# A nanobody against a Streptomyces TetR/AcrR family regulator

The target is a TetR/AcrR family transcriptional regulator C-terminal domain-containing protein from Streptomyces.

Target sequence: MRYCGRLLQLLLWSSSLRTLRMGIAEAERVPEIASGYHEAVFEAPTARISAYVSQTWGMTPEEARDTAQAIVGRTVHPELVQALLGTRKPIAEHPDKTALATDVDLNRIAASVRQLLPGKPTHS

Starting nanobody, numbered sequentially along the chain: QVQLVESGGGLVQAGGSLRLSCAASGFTISYFDMYWYRQAPGKEREWVAAIILGGIKIEYADSVKGRFTISRDNAKNTVYLQMNSLKPEDTAVYYCYVFYGDDYWGQGTQVTVSA

Backbone model:
């Protein structure tokens, strides 16, 4: 849950938002920028969550991947879309992990993630 | 297994120059935002320079603008910080940083500028 909070915190950083907006605007003309950023801030986090969920709850690779994608989706919505559209104020400076609970609603994220996971980790 | 390794630090007299390198592995730097930070003894880590927007935009902190130049060599997967007209107040450990699925910092390279 702290990892998901950190992911959202970094996505709300003004630098991240500027790059993501440019990647969206140029996706047809210069797709490499968009795909590279998508890899760094969506695909790689999903893979990390997928590995964790698979190990912790013993899910198949496909189940773990689907669960991780849902976790990332519920983590970032609606705050990321709000920030991209300018209806939410971005984090101006590089976000510090010590400000995590101030910068993002960890309770919302935790509640959303718990709905996607089994109650207790499986034995071994 | 993202890894960042800084090198090129050292001791230099005021007015001198150094070139720092940040060798990246585990990802291709061409499409990501890359940053240089520094931390002087007893101070908070501060931003120095960035190459962002897929390499299109370069930004500097006011304190280093005109003296430092960030660049990259995509073939070597390496980011550089050319530091000219160095001052004693530039003394710090210099770090490169990327977010690629998680936060990654290099181990840092010490820059010491003597009066």

All structures and effects on binding here are a prediction model's informed guesses, not measurements.

## Binder loops facing the target's helices

Step 1. What does Leu53Ile + Ile56Met + Phe99Leu do to binding? In CDR2, Leu53 rests on the target's Arg18, Thr19 and Met22, while Ile56 grazes Met22 and Ile33. CDR3's Phe99 meets target Leu7, Leu10 and Val41.

Prediction: improved binding, making this the parent. Ile53 keeps Thr19 and Met22, Met56 settles against Ile33, and Leu99 keeps only Leu10. Binder Asp103 gains contacts with target Leu10 and His94. The hydrophobic surfaces may fit better, but no single swap can take credit.

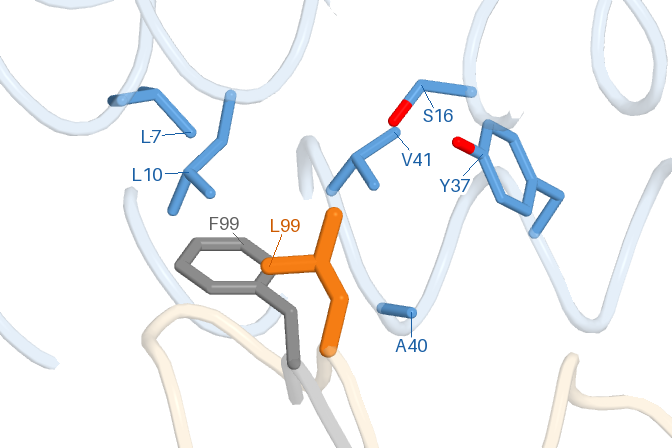
Phe99Leu near target Leu7, Leu10 and Val41, with the old side chain gray, the new one orange and target residues blue. In every panel, a dashed line is a polar contact in that particular model; the text goes by what most predictions agree on, which may be fewer bonds.

Step 2. How does Asp33Asn compare with the parent? Asp33, in CDR1, touches and hydrogen-bonds to the target's Thr19.

Prediction: it probably matches the parent, which stays. Asn33 preserves the hydrogen bond, suggesting that a small polar group matters more here than charge.

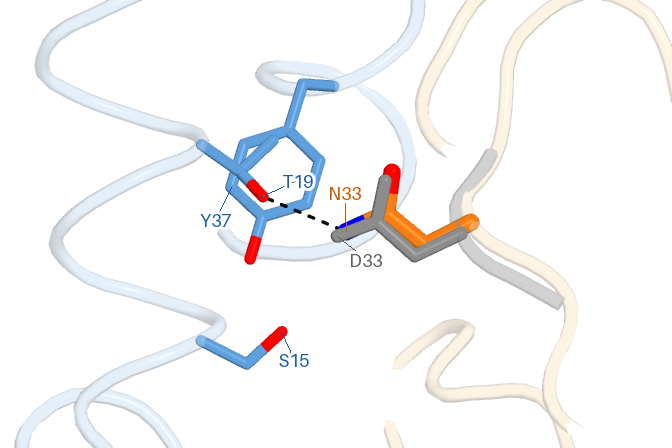
Asp33Asn beside target Ser15, Thr19 and Tyr37.

Step 3. Is Asp33Val + Ile52Glu + Met56Phe a gain, loss or wash? Asp33 bonds to target Thr19, CDR2's Ile52 brushes Ser15 and Arg18, and Met56 lies against Ile33.

Prediction: a large loss. Glu52 forms a salt bridge with Arg18, but Val33 cannot make the hydrogen bond and Phe56 finds no lasting partner. The new charge pair apparently fails to compensate.

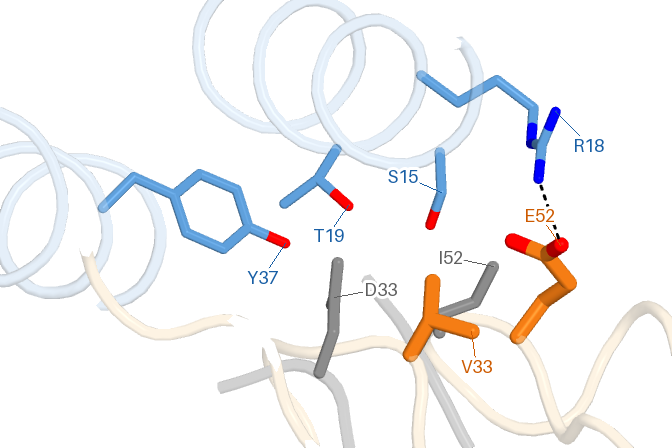
Asp33Val and Ile52Glu with target Ser15, Arg18 and Thr19.

## CDR1 and its partner loops

Step 4. What follows from Tyr31Val + Asp33Gly + Asp103Glu? CDR1's Tyr31 leans on target Glu32, and Asp33 bonds to Thr19. CDR3's Asp103 pairs with target Arg6, touches Leu10 and hydrogen-bonds to His94.

Prediction: impaired binding. Val31 touches Glu32 and Gly36, and Glu103 keeps the old partners while adding Lys97. Gly33 lets go of Thr19, a plausible but unisolated cause.

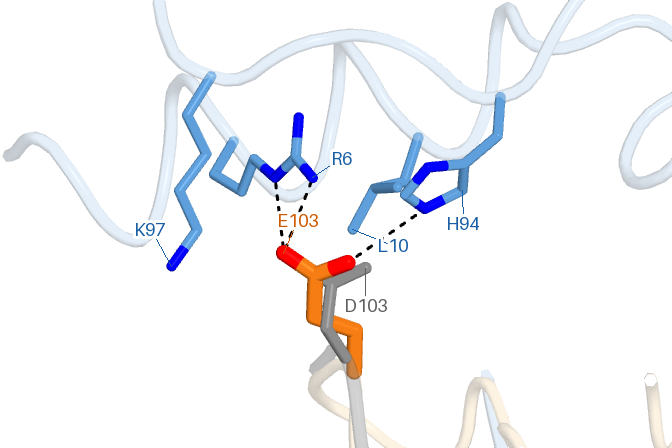
Asp103Glu among target Arg6, Leu10, His94 and Lys97.

Step 5. How does Tyr31Leu + Asp33Asn + Asp102Asn measure up? Tyr31 and Asp33 contact target Glu32 and Thr19, respectively. CDR3's Asp102 touches Tyr3 and forms a salt bridge with Arg48.

Prediction: it probably falls far below the parent, with no reliable placement on the target. Asn33 was tolerated alone, so suspicion falls on the other swaps or the combination.

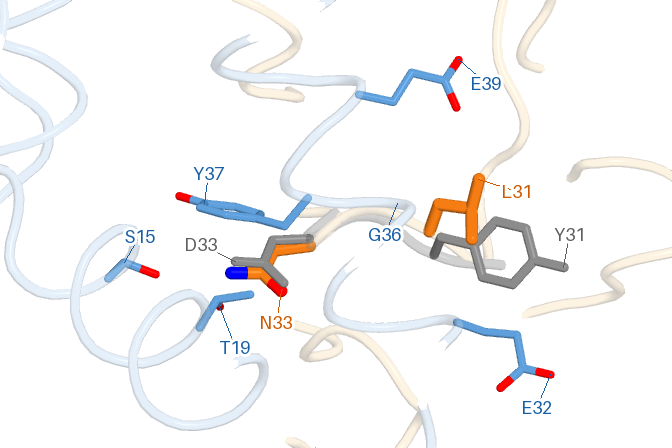
Asp33Asn and Tyr31Leu, laid onto the parent's pose, near target Thr19, Glu32 and Glu39.

Step 6. Gain, loss or wash for Tyr31Asp? The binder's tyrosine sits against the target's Glu32.

Prediction: a large loss, with no trustworthy bound arrangement. Aspartate would bring negative charge near target Glu32 and Glu39, so repulsion is a likely reason.

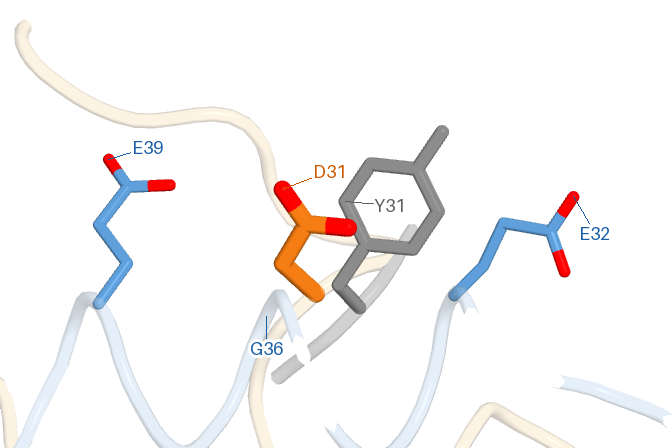
Tyr31Asp, laid onto the parent's pose, near target Glu32, Gly36 and Glu39.

Step 7. What happens with Tyr31Asn + Ile53Val + Asp103His? Tyr31 touches target Glu32, Ile53 covers Thr19 and Met22, and Asp103 engages Arg6, Leu10 and His94.

Prediction: severely impaired binding, and the model cannot settle on a complex. Two side chains shrink and Arg6 loses an acidic partner, any of which could contribute.

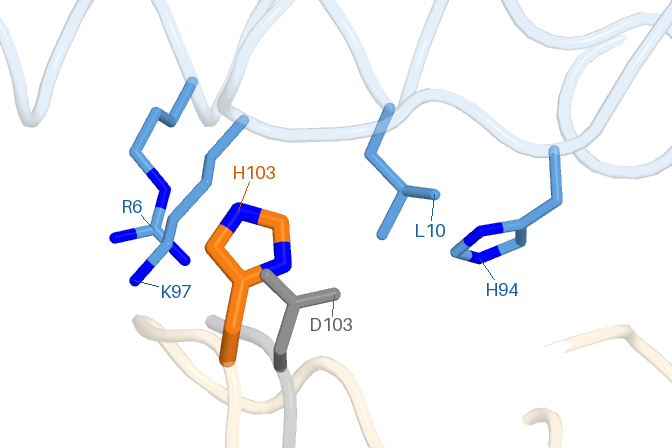
Asp103His with target Arg6, Leu10, His94 and Lys97.

Step 8. Where does Tyr35Asp + Gly54Ser + Gly101Pro stand against the parent? CDR1's Tyr35 touches target Trp13 and hydrogen-bonds to Ser15. CDR2's Gly54 skims Ile33, and CDR3's Gly101 bonds through its backbone to Tyr3 and Ala40.

Prediction: probably far behind, with no dependable docking. Proline lacks a backbone NH and aspartate cannot replace an aromatic face, though their effects cannot be separated.

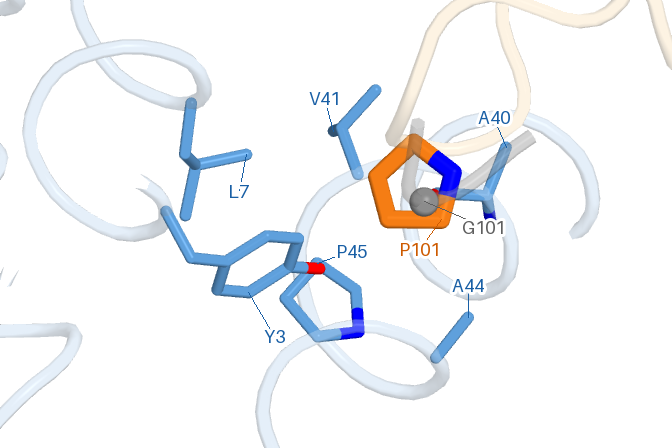
Gly101Pro, laid onto the parent's pose, near target Tyr3, Ala40 and Ala44.

Step 9. Is Asp33Thr + Tyr35Gln + Tyr100His a gain, loss or wash? Asp33 contacts target Thr19, and Tyr35 contacts Trp13 and Ser15. CDR3's Tyr100 lies along Glu39, Ala40 and Ala44, hydrogen-bonding to Glu39.

Prediction: a large loss, with the binder's position left uncertain. Replacing two tyrosines with smaller polar residues may remove too much packing surface.

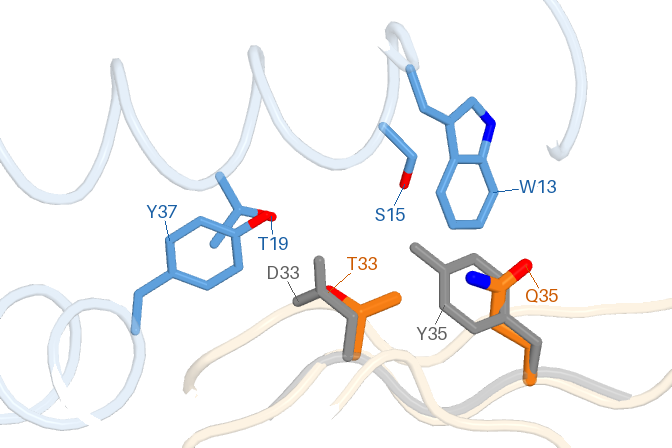
Tyr35Gln and Asp33Thr, laid onto the parent's pose, near target Trp13, Ser15 and Thr19.

Step 10. What does Tyr31Arg do to binding? Tyr31's one steady partner is the target's Glu32.

Prediction: improved binding, and this becomes the parent. Arg31 lies along Glu32 and Gly36, hydrogen-bonds to Ser35 and forms a salt bridge with Glu39. Binder Asp33 also gains a hydrogen bond to target Tyr37. A long, positive side chain appears to suit this acidic helix, consistent with aspartate's poor showing.

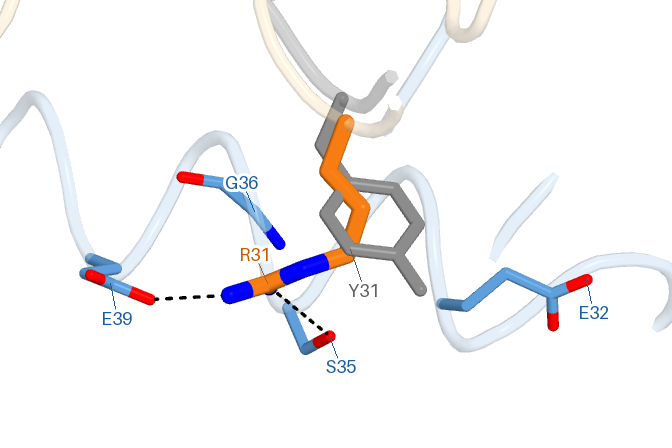
Tyr31Arg with target Glu32, Ser35, Gly36 and Glu39.

## The CDR2 tip and the end of CDR3

Step 11. How does Ile53Asp compare with the parent? Ile53 now nestles against the target's Thr19, Met22 and Ile33, with a backbone hydrogen bond to target Tyr37.

Prediction: it probably underperforms by a wide margin. Asp53 keeps Met22 and the backbone bond but loses Thr19 and Ile33. This largely hydrophobic patch seems a poor home for a charge.

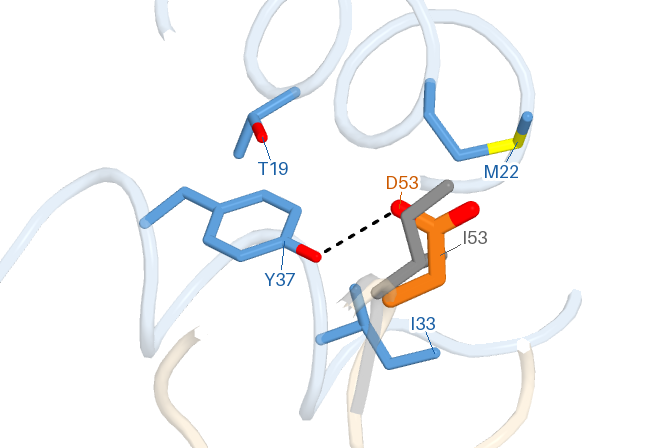
Ile53Asp among target Thr19, Met22, Ile33 and Tyr37.

Step 12. Gain, loss or wash for Asp103His alone? Asp103 has a salt bridge to target Arg6, a hydrogen bond to His94 and contact with Leu10.

Prediction: a large loss. His103 retains only Leu10, and binder Tyr35 loses target Trp13 and Ser15. Although binder Asp102 picks up Arg6, this basic patch seems to need an acid at 103 itself.

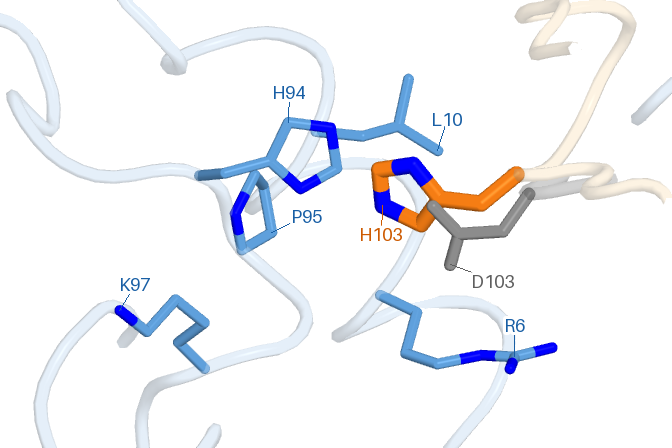
Asp103His beside target Arg6, Leu10, His94 and Lys97.

Step 13. What is the effect of Gly54Glu? Gly54 makes only glancing contact with the target's Ile33 and Tyr37.

Prediction: impaired binding. Glu54 reaches target Glu32 and Ile33, while binder Arg31 stops packing against Glu32 and Gly36. Crowding and like charges may outweigh the added contact.

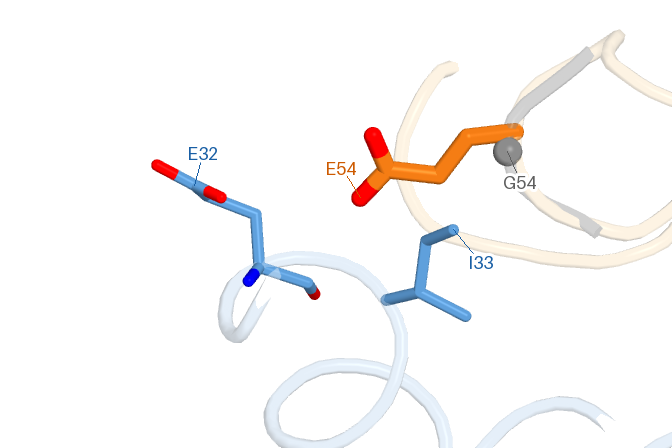
Gly54Glu next to target Glu32 and Ile33.

Step 14. How does Tyr35Gly + Tyr97Trp + Asp103Arg fare against the parent? Tyr35 meets target Trp13 and Ser15, CDR3's Tyr97 touches Trp13 and hydrogen-bonds to His94, and Asp103 engages Arg6, Leu10 and His94.

Prediction: probably much worse, and no credible complex emerges. Both tyrosine hydroxyls disappear and a positive charge would face Arg6, so several causes are plausible.

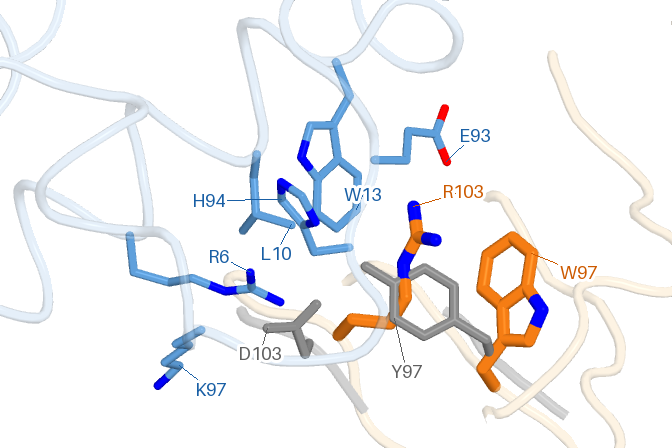
Asp103Arg and Tyr97Trp with target Arg6, Trp13, His94 and Lys97.

## Around the target's Thr19 and Ala40

Step 15. Is Asp33Gly a gain, loss or wash? In this parent, Asp33 touches and hydrogen-bonds to both Thr19 and Tyr37 of the target.

Prediction: a large loss. Gly33 merely brushes Tyr37, and binder Ile52 loses Thr19 too. Those hydrogen bonds probably help seat the neighboring loops.

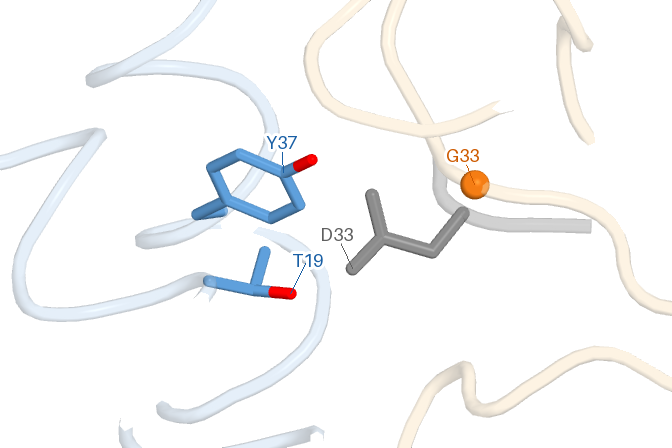
Asp33Gly beside target Thr19 and Tyr37.

Step 16. What comes of Tyr100Trp + Gly101Ala + Tyr104Val in CDR3? Tyr100 covers target Glu39, Ala40 and Ala44, Gly101's backbone bonds to Tyr3 and Ala40, and Tyr104 grazes Arg48.

Prediction: severely impaired binding, with no convincing placement. Extra bulk at 100 or 101 may hold the loop off the target, though neither swap is tested alone.

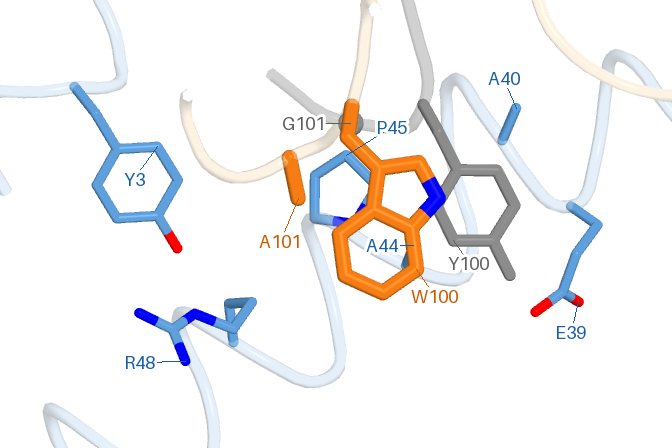
Gly101Ala and Tyr100Trp near target Tyr3, Glu39, Ala40 and Ala44.

Step 17. How does Asp33Tyr compare with the parent? Asp33 bridges the target's Thr19 and Tyr37 through hydrogen bonds.

Prediction: it probably does far worse. Tyr33 touches Thr19 but makes neither bond, and binder Arg31, Phe32 and Ile52 each shed a contact. The ring is likely too large for this polar site.

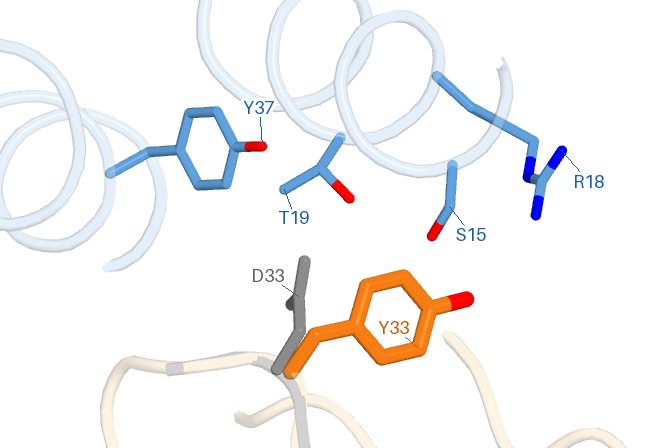
Asp33Tyr with target Ser15, Arg18, Thr19 and Tyr37.

Step 18. Gain, loss or wash for Ile53Thr? Ile53 contacts the target's Thr19, Met22 and Ile33, and its backbone bonds to target Tyr37.

Prediction: a loss, though milder than with aspartate. Thr53 keeps Thr19 and Met22 but loses the other two, and binder Asp33 also parts from target Tyr37. Threonine shares isoleucine's branching but is probably too short and polar.

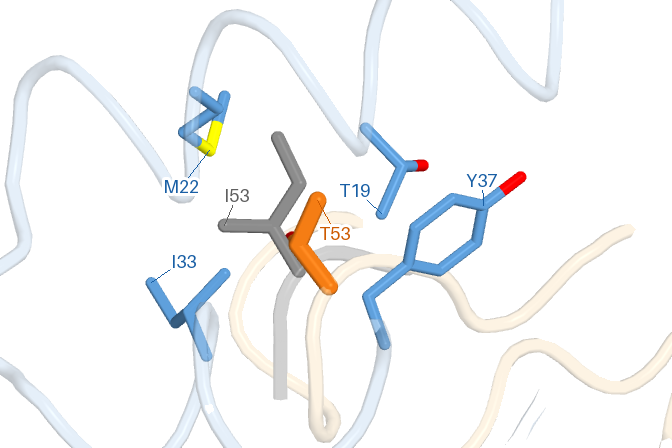
Ile53Thr among target Thr19, Met22, Ile33 and Tyr37.

## What this target wants

The best design comes from step 10 and carries Tyr31Arg + Leu53Ile + Ile56Met + Phe99Leu. It has a confidently modelled interface and is predicted to bind better than the start.

Final sequence: QVQLVESGGGLVQAGGSLRLSCAASGFTISRFDMYWYRQAPGKEREWVAAIIIGGMKIEYADSVKGRFTISRDNAKNTVYLQMNSLKPEDTAVYYCYVLYGDDYWGQGTQVTVSA

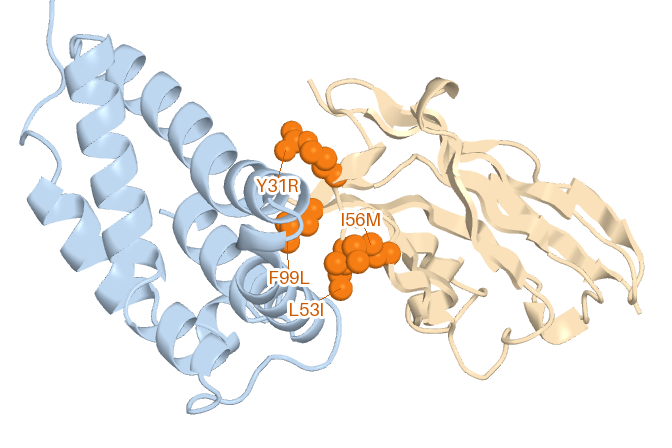
The final complex, with the target pale blue, the binder pale orange and side chains that differ from the start as orange spheres.

The predictions favor matched charges: binder Arg31 beside target Glu32 and Glu39, and binder Asp103 facing target Arg6. Binder Glu59 and Asp102 add salt bridges to target Arg18 and Arg48, though neither is tested alone.

Binder position 33 favors a small hydrogen-bonding side chain against target Thr19 and Tyr37, with asparagine matching aspartate in the earlier parent. Position 53 favors a hydrophobic one, such as isoleucine, large enough to span target Thr19, Met22 and Ile33. Binder Met56 and Leu99 fit too, but arrived together with Ile53.

Binder Tyr35, Tyr97, Tyr100 and Gly101 carry much of the remaining modelled interface and look worth keeping, although they change only in combinations. The predictions argue against acids at binder positions 31, 53 and 54, glycine or a bulky ring at 33, and giving up the negative charge at 103.